Nanobody substitutions against a Cupriavidus recombinase

The target is a recombinase from Cupriavidus, possibly a single domain of it: MPATHHPRATHNLAFYLSVIRLLIDGVRAGLTHAKLATLLNSSQLPSPSGSSWTSTSVKLALHKCKHPDERPSKIYQAICRLVFVGMLSREDGQVLTTRKGFGDIL

The starting nanobody, numbered sequentially along the chain, is: EVKLVESGGGLVQPGGSLRLSCAASGSIFSPNLMGWYRQTPGKQRDLVADITRNGSTFYGDSVKGRFTISRDNTKNTVYLQMNSLKPEDTAVYYCYGILRNLVEYWGQGTQVTVSS

This is the structural model for those sequences.
């Protein structure tokens, strides 16, 4: 979605993109959930609820992205929207939404 | 094969209302997210509204408060009630759906024209 006319809408997209990009990069790099939480917190990117990240909350967020059900998480919804508007490639979004084999690490 | 079929577009005066419908055909289809975007010539897609399978809604800032999205999961249909229409709402409105693996589908679009 373009950052066109409402600061809150622009901030929400920029926030989710920043969080999602770090999650993707950390997963590709093979970081532990604890290291991912440290990376997100040190980048001053709180969880969508406003809390700091923990190893447990990273693990849960990644799990929810791979297992969307009748109630998709806020992060999963954001991935869908960012891919749809072209701000995130489908391939990048799929790092979080599908399981990848060892070959996907190259 | 999945198809999205829009209806309800047309010509309306400023301040008027329209109701768009989008039905998903296909027995395998229940998207995690369904919604609407619009496009005018020379501009990028404008994400209007979407709704999750469990009813959680999202609205673009330019339409919030004027448009209402709803979903009937038994018919795999999404509706967009558009009130207080303005000339700036003139566009082709496309229904879209997001399936597993982030596969997107969209319809052929329906023209909405708001003009006196």
């Amino acid at each position: 979605m373009p950052a066109t006319h409402h600061p809150r809408a622009t901030h929400n997209l920029a926030f989710y993109l920043s969080v999602i990009r770090l999650l993707i990069d950390g997963v590709r790099a093979g970081l532990t959930h604890a290291k991912l939480a440290t990376l997100l917190n040190s980048s001053q990117l709180p969880s969508p609820s406003g809390s700091s990240w923990t190893s447990t909350s990273v693990k849960l967020a990644l799990h929810k992205c791979k297992h969307p059900d009748e109630r998709p998480s806020k992060i999963y919804q954001a991935i869908c929207r960012l891919v749809f508007v072209g701000m995130l490639s489908r391939e990048d979004g799929q790092v979080l939404t599908t399981r990848k084999g060892f070959g996907d690490i190259l | 094969e999945v198809k999205l079929v829009e209806s309800g577009g047309g010509l309306v005066q400023p301040g008027g209302s329209l109701r768009l419908s989008c039905a998903a055909s296909g027995s395998i289809f229940s998207p995690n997210l369904m919604g609407w975007y619009r496009q005018t010539p020379g501009k990028q897609r404008d994400l209007v509204a979407d709704i999750t399978r469990n009813g959680s809604t999202f609205y673009g800032d330019s339409v919030k408060g004027r448009f209402t999205i709803s979903r009937d999961n038994t018919k795999n249909t999404v509706y967009l009630q558009m009130n207080s229409l303005k000339p700036e709402d003139t566009a082709v409105y496309y229904c879209y759906g997001i399936l597993r693996n982030l596969v997107e589908y969209w319809g052929q679009g329906t023209q909405v024209t708001v003009s006196s």

All structures and effects on binding described here are computed, not measured.

The first variant combines R53Y and L102P and is predicted to bind far more weakly than the starting design, which remains the incumbent. In the incumbent, Arg53 of CDR2 rests on target Glu70. Leu102 of CDR3 sits against target Ile79, Cys80, Gly93 and Thr97, and its backbone hydrogen-bonds to target Arg90. Proline could distort that backbone, but the variant cannot be placed reliably on the target, so its contacts are unknown.

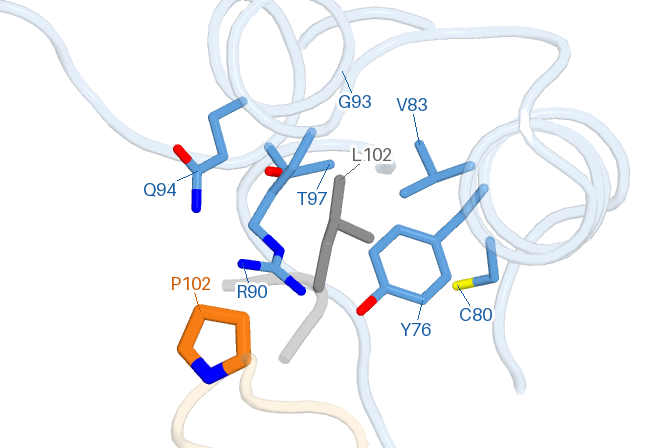
L102P overlaid on the incumbent's pose near target Cys80, Arg90 and Thr97, with the old side chain gray, the new one orange and target residues blue. Dashes in these pictures mark polar contacts in a single prediction; the text counts only contacts that most of the models share.

T52I with L102Y also gives a much poorer predicted binder. The nanobody's Thr52, in CDR2, lies against target Pro72 and Gln77. Both substitutions enlarge side chains already in contact, though no dependable complex emerges to show whether either causes crowding.

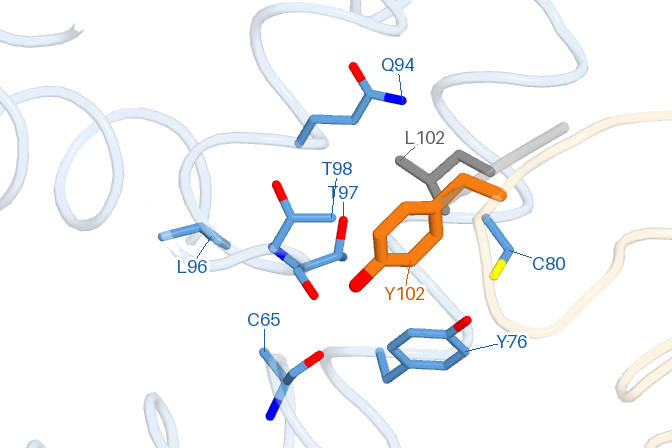
L102Y overlaid near target Tyr76, Cys80, Gln94 and Thr97.

D50Q and L102N together are predicted to weaken binding greatly. Neutral glutamine cannot keep the salt bridge from CDR2 Asp50 to target Arg81, and asparagine brings a polar amide to the largely nonpolar site of Leu102. Either could explain why the binding mode becomes uncertain.

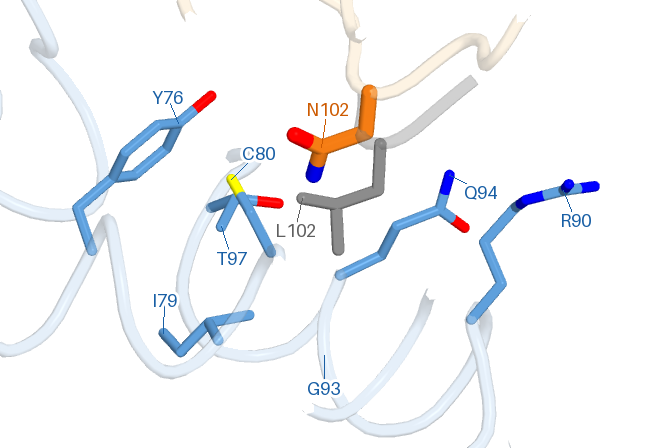
L102N overlaid near target Ile79, Cys80, Arg90 and Gly93.

Pairing L33R with L102Y is computed to be highly unfavorable. Leu33 of CDR1 only grazes target Cys80 and Arg81, and an arginine there might repel the latter. The new contacts are unresolved, and tyrosine again comes with a second change, so its own effect is unclear.

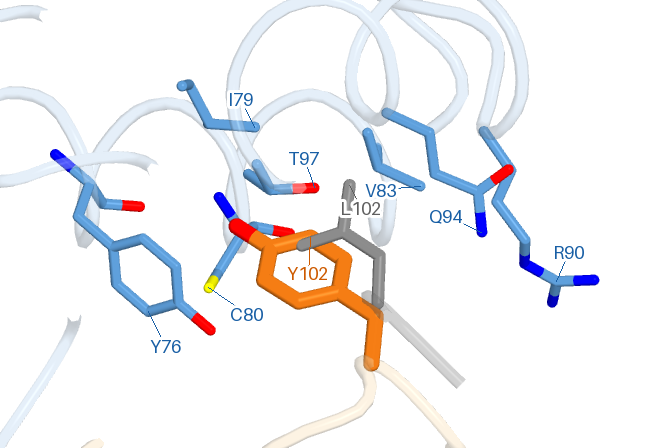
L102Y overlaid near target Ile79, Cys80, Val83 and Arg90.

The L33I and R53L variant is expected to be a far weaker binder. It moves a side-chain branch beside target Cys80 and Arg81 and removes a positive charge next to target Glu70. Lost attraction is plausible, but there is no trustworthy structure to check it against.

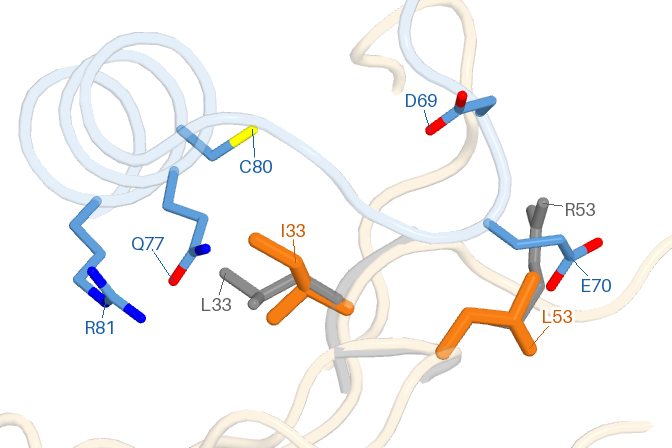
L33I and R53L overlaid near target Glu70, Cys80 and Arg81.

R53T plus S56N is predicted to bind much more weakly, with no settled orientation. Threonine lacks the reach and charge that Arg53 offers target Glu70. Ser56 of CDR2 merely brushes target Lys74 and Gln77, which says little about the asparagine's share.

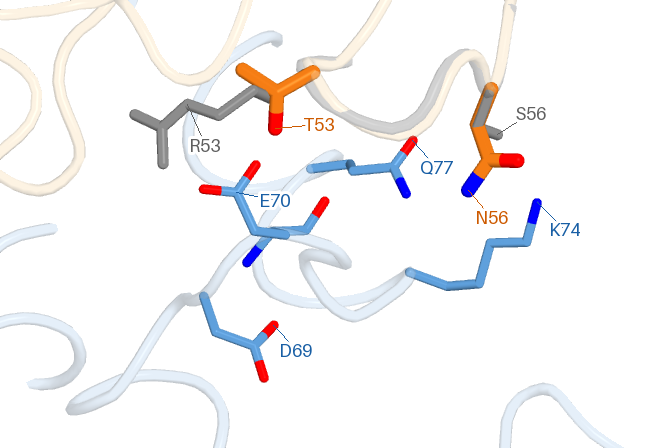
R53T and S56N overlaid near target Asp69, Glu70, Lys74 and Gln77.

Two CDR3 substitutions, Y96M and L99F, are predicted to weaken binding sharply. In the incumbent, Tyr96 leans on target Phe84, while Leu99 has only glancing contact with target Tyr76. Methionine may be a poor stand-in for an aromatic ring, although the variant's geometry is uncertain.

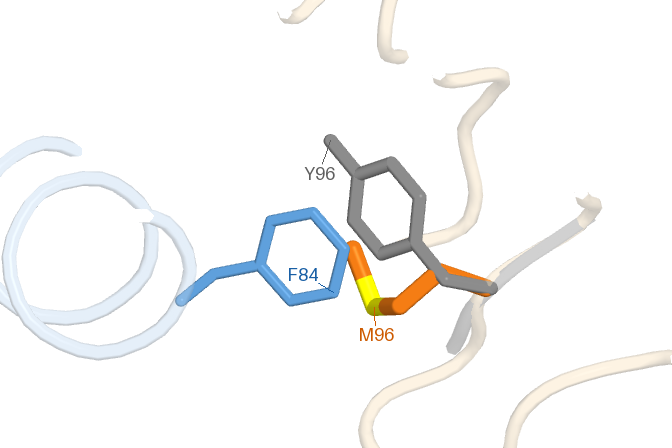
Y96M overlaid beside target Phe84.

Y96M with N101T likewise makes a far poorer predicted binder. The nanobody's Asn101 hydrogen-bonds to target Gln94 through its backbone, which threonine could in principle also do. Neither Y96M variant is placed convincingly, casting suspicion on the lost ring without isolating it.

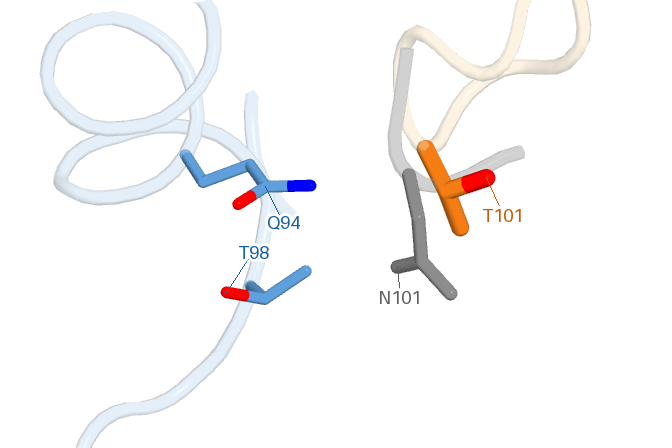
N101T overlaid near target Gln94 and Thr98.

In CDR2, N54P with F58H is computed to be very unfavorable. The incumbent's Asn54 touches target Glu70 and Arg71 and shares a main-chain hydrogen bond with Glu70, while its Phe58 lies against target Arg81. Proline has no backbone NH and restricts the loop, and histidine is a smaller, more polar ring. Both are possible causes of the ill-defined complex.

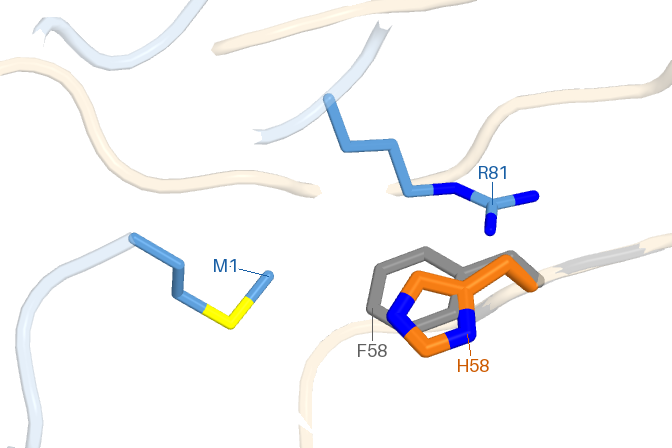
F58H overlaid near target Met1 and Arg81.

A variant carrying D50L and V103S is predicted to bind far more weakly. Val103 of CDR3 has no consistent target contact, so losing the salt bridge to target Arg81 is the simpler explanation. Without a reliable model, an effect on CDR3 shape remains possible.

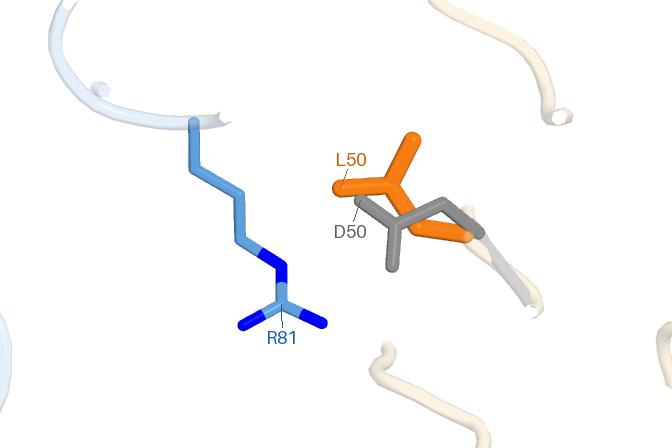
D50L overlaid beside target Arg81.

I98V with L102F is expected to give a much weaker binder. Ile98 of CDR3 spans target Cys80 and Phe84, and valine shortens it by a carbon, while phenylalanine adds bulk at position 102, also beside Cys80. The modelled arrangement is too doubtful to separate their effects.

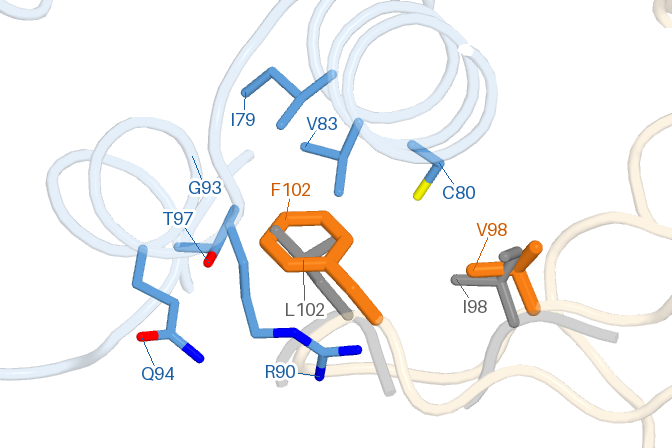
I98V and L102F with target Ile79, Cys80, Val83 and Arg90.

S56N and F58L are predicted to weaken binding substantially, leaving the new contacts undefined. Leucine keeps nanobody position 58 hydrophobic but gives up the flat ring against target Arg81. That may matter more than the change at the peripheral Ser56.

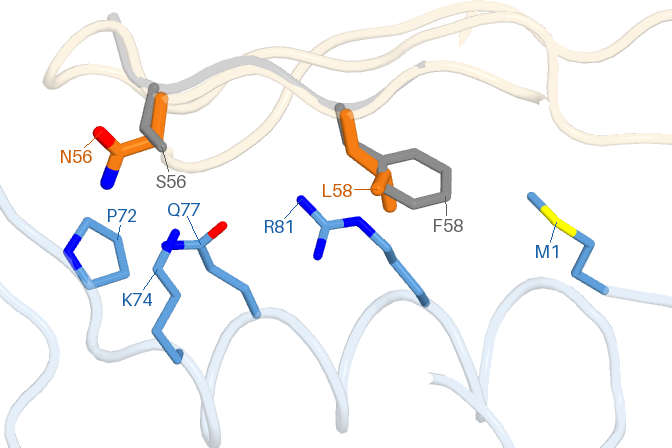
S56N and F58L overlaid near target Lys74, Gln77 and Arg81.

Combining F58H and I98V yields a far poorer predicted binder with no clear placement. The nanobody side chains facing target Arg81 and Phe84 both shrink, which could loosen packing at two points on the same helix.

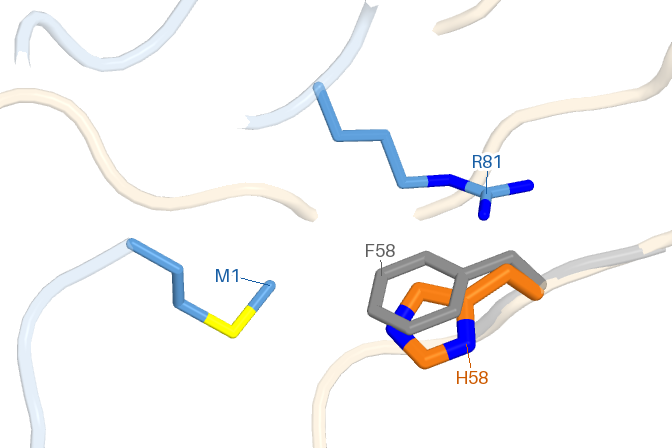
F58H overlaid with target Met1 and Arg81.

T52L with N54D is predicted to bind more weakly, though the drop is smaller than in the preceding variants. Leucine adds bulk where Thr52 meets target Pro72 and Gln77, and aspartate adds a negative charge near target Glu70 and Arg71. The new contacts are too uncertain to explain the loss.

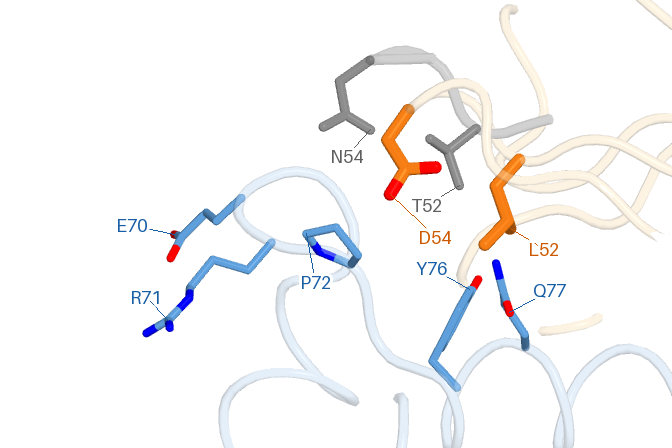
T52L and N54D with target Glu70, Arg71, Pro72 and Gln77.

The pair D50Y and F58Y is computed to be strongly unfavorable. Both positions face target Arg81, which would lose its acidic partner and have two large rings to accommodate. No credible binding mode is found.

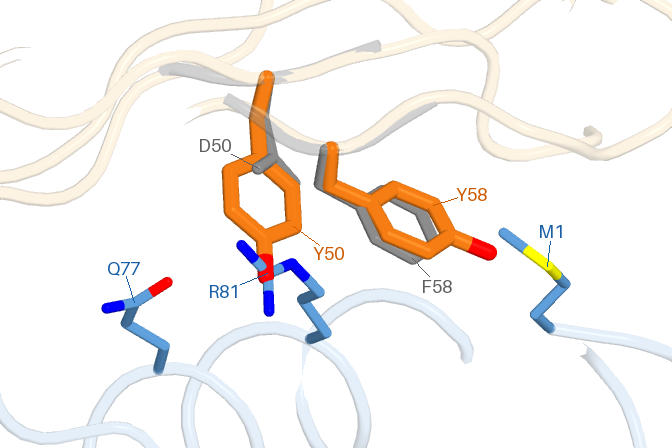
D50Y and F58Y overlaid near target Gln77 and Arg81.

With S56E and Y96R, the nanobody is expected to be a far weaker binder. Glutamate might suit nearby target Lys74, but arginine replaces an aromatic neighbor of target Phe84 with a flexible, charged one. Where either new side chain ends up is unresolved.

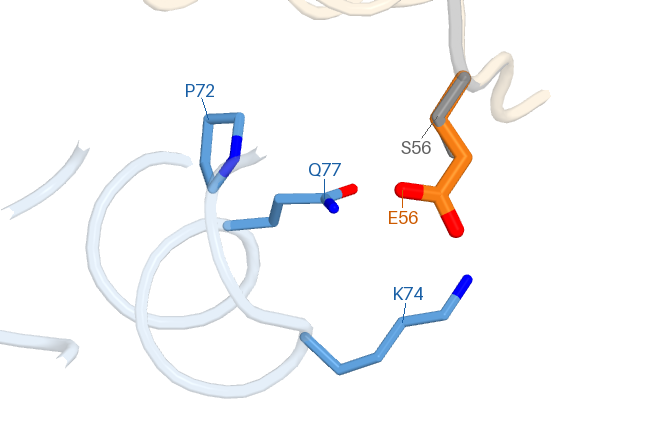
S56E overlaid near target Pro72, Lys74 and Gln77.

L33P and L99E are predicted to weaken binding severely, so the starting design is still the incumbent. The two leucines make only marginal contact with the target, which does not explain the result. Proline may disturb the end of CDR1, but the complex is too poorly defined to tell.

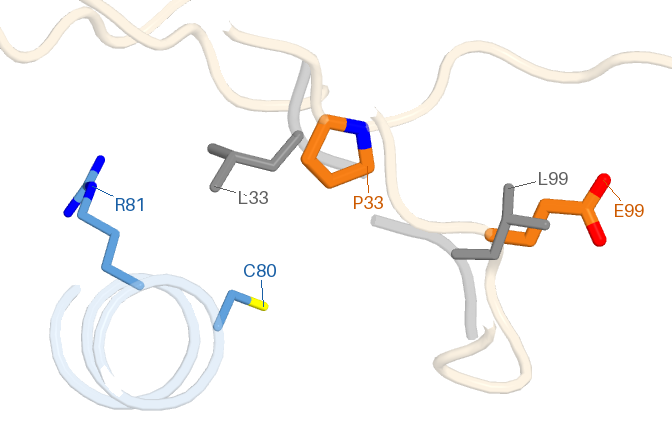
L33P and L99E overlaid near target Cys80 and Arg81.

N54D with L102F is predicted to bind more tightly and becomes the incumbent. The nanobody's Phe102 keeps the leucine's contacts and the backbone hydrogen bond to target Arg90, and adds packing against target Val83, Arg90 and Gln94. Its Asp54 stays against target Arg71 but loses the packing and hydrogen bond with Glu70. Elsewhere, nanobody Leu33 settles against target Gln77 and Arg81, nanobody Arg100 meets target Pro68, and nanobody Asn101 loses its bond to target Gln94.

Fuller occupation of the site between the target helices is a reasonable explanation, although neither substitution is tested alone. Each appeared earlier in a poorer predicted binder, suggesting that their partners there, I98V and T52L, were harmful or that the effects depend on the combination.

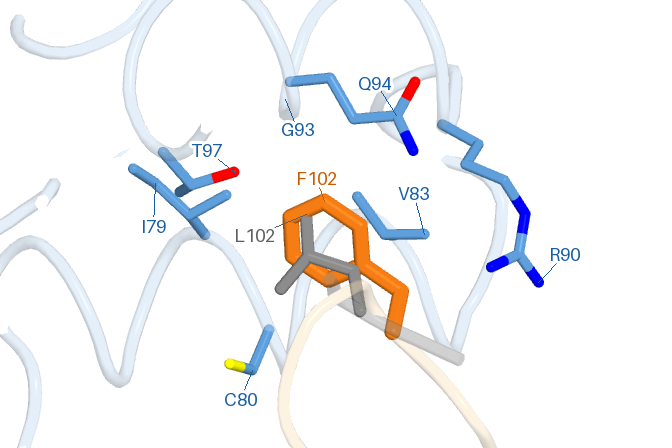
L102F among target Ile79, Cys80, Val83, Arg90, Gly93, Gln94 and Thr97.

N32D and F58W, added to this incumbent, are predicted to strengthen binding greatly, and both are kept. In CDR1, Asp32 touches and hydrogen-bonds to target Tyr76, just as Asn32 did. Nanobody Trp58 takes over the contact with target Arg81, while nanobody Asp50 loses its packing against that arginine but retains the salt bridge. These similar contacts do not account for so large a gain. A carboxylate may accept a stronger hydrogen bond, and an indole may offer a better cation–π surface, but the two contributions cannot be separated.

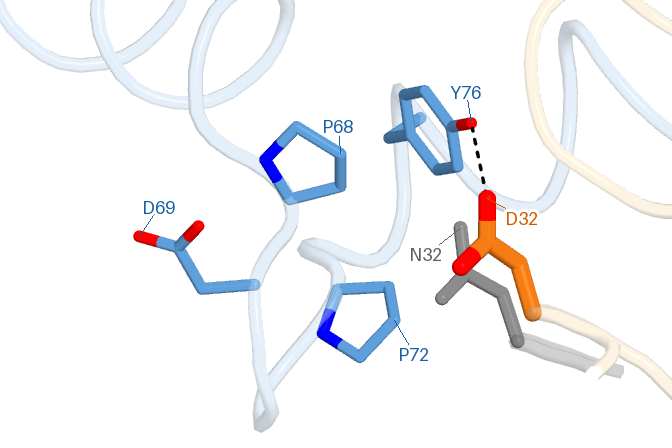
N32D with target Pro68, Asp69, Pro72 and Tyr76.

The best design overall carries N32D, N54D, F58W and L102F and is a far better predicted binder than the start: EVKLVESGGGLVQPGGSLRLSCAASGSIFSPDLMGWYRQTPGKQRDLVADITRDGSTWYGDSVKGRFTISRDNTKNTVYLQMNSLKPEDTAVYYCYGILRNFVEYWGQGTQVTVSS

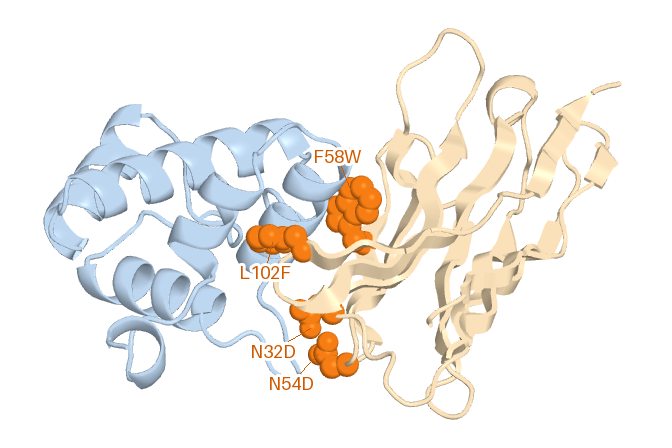
The final complex, with the target pale blue, the nanobody pale orange and the side chains that differ from the start as orange spheres.

Against this target, the predictions favor aromatic and hydrophobic packing on the helices, supported by a few polar contacts. Target Arg81 is best served by an acid at nanobody position 50 and a large aromatic ring at 58, with Leu33 and Leu47 alongside. Target Phe84 is surrounded by the nanobody's Tyr37, Leu47, Tyr96, Ile98 and Glu104, so the framework shares this contact with CDR3. The site lined by target Ile79, Cys80, Val83 and Gly93 takes phenylalanine at nanobody position 102. Toward the target loop, the favored design offers Asp32 to Tyr76, a small Thr52 to Pro72 and Gln77, Asp54 to Glu70 and Arg71, and Arg53 and Arg100 to the backbone of Asp69.

The predictions disfavor nanobody variants that remove the charge at 50 or 53, lose the ring at 96, shrink 58 or 98, enlarge 52, or replace Leu33. The same holds for proline at 54 and for proline, asparagine or tyrosine at 102. Because every substitution comes in a pair, these cautions are provisional: as N54D and L102F show, a residue found in a weaker predicted binder can still belong in a stronger one.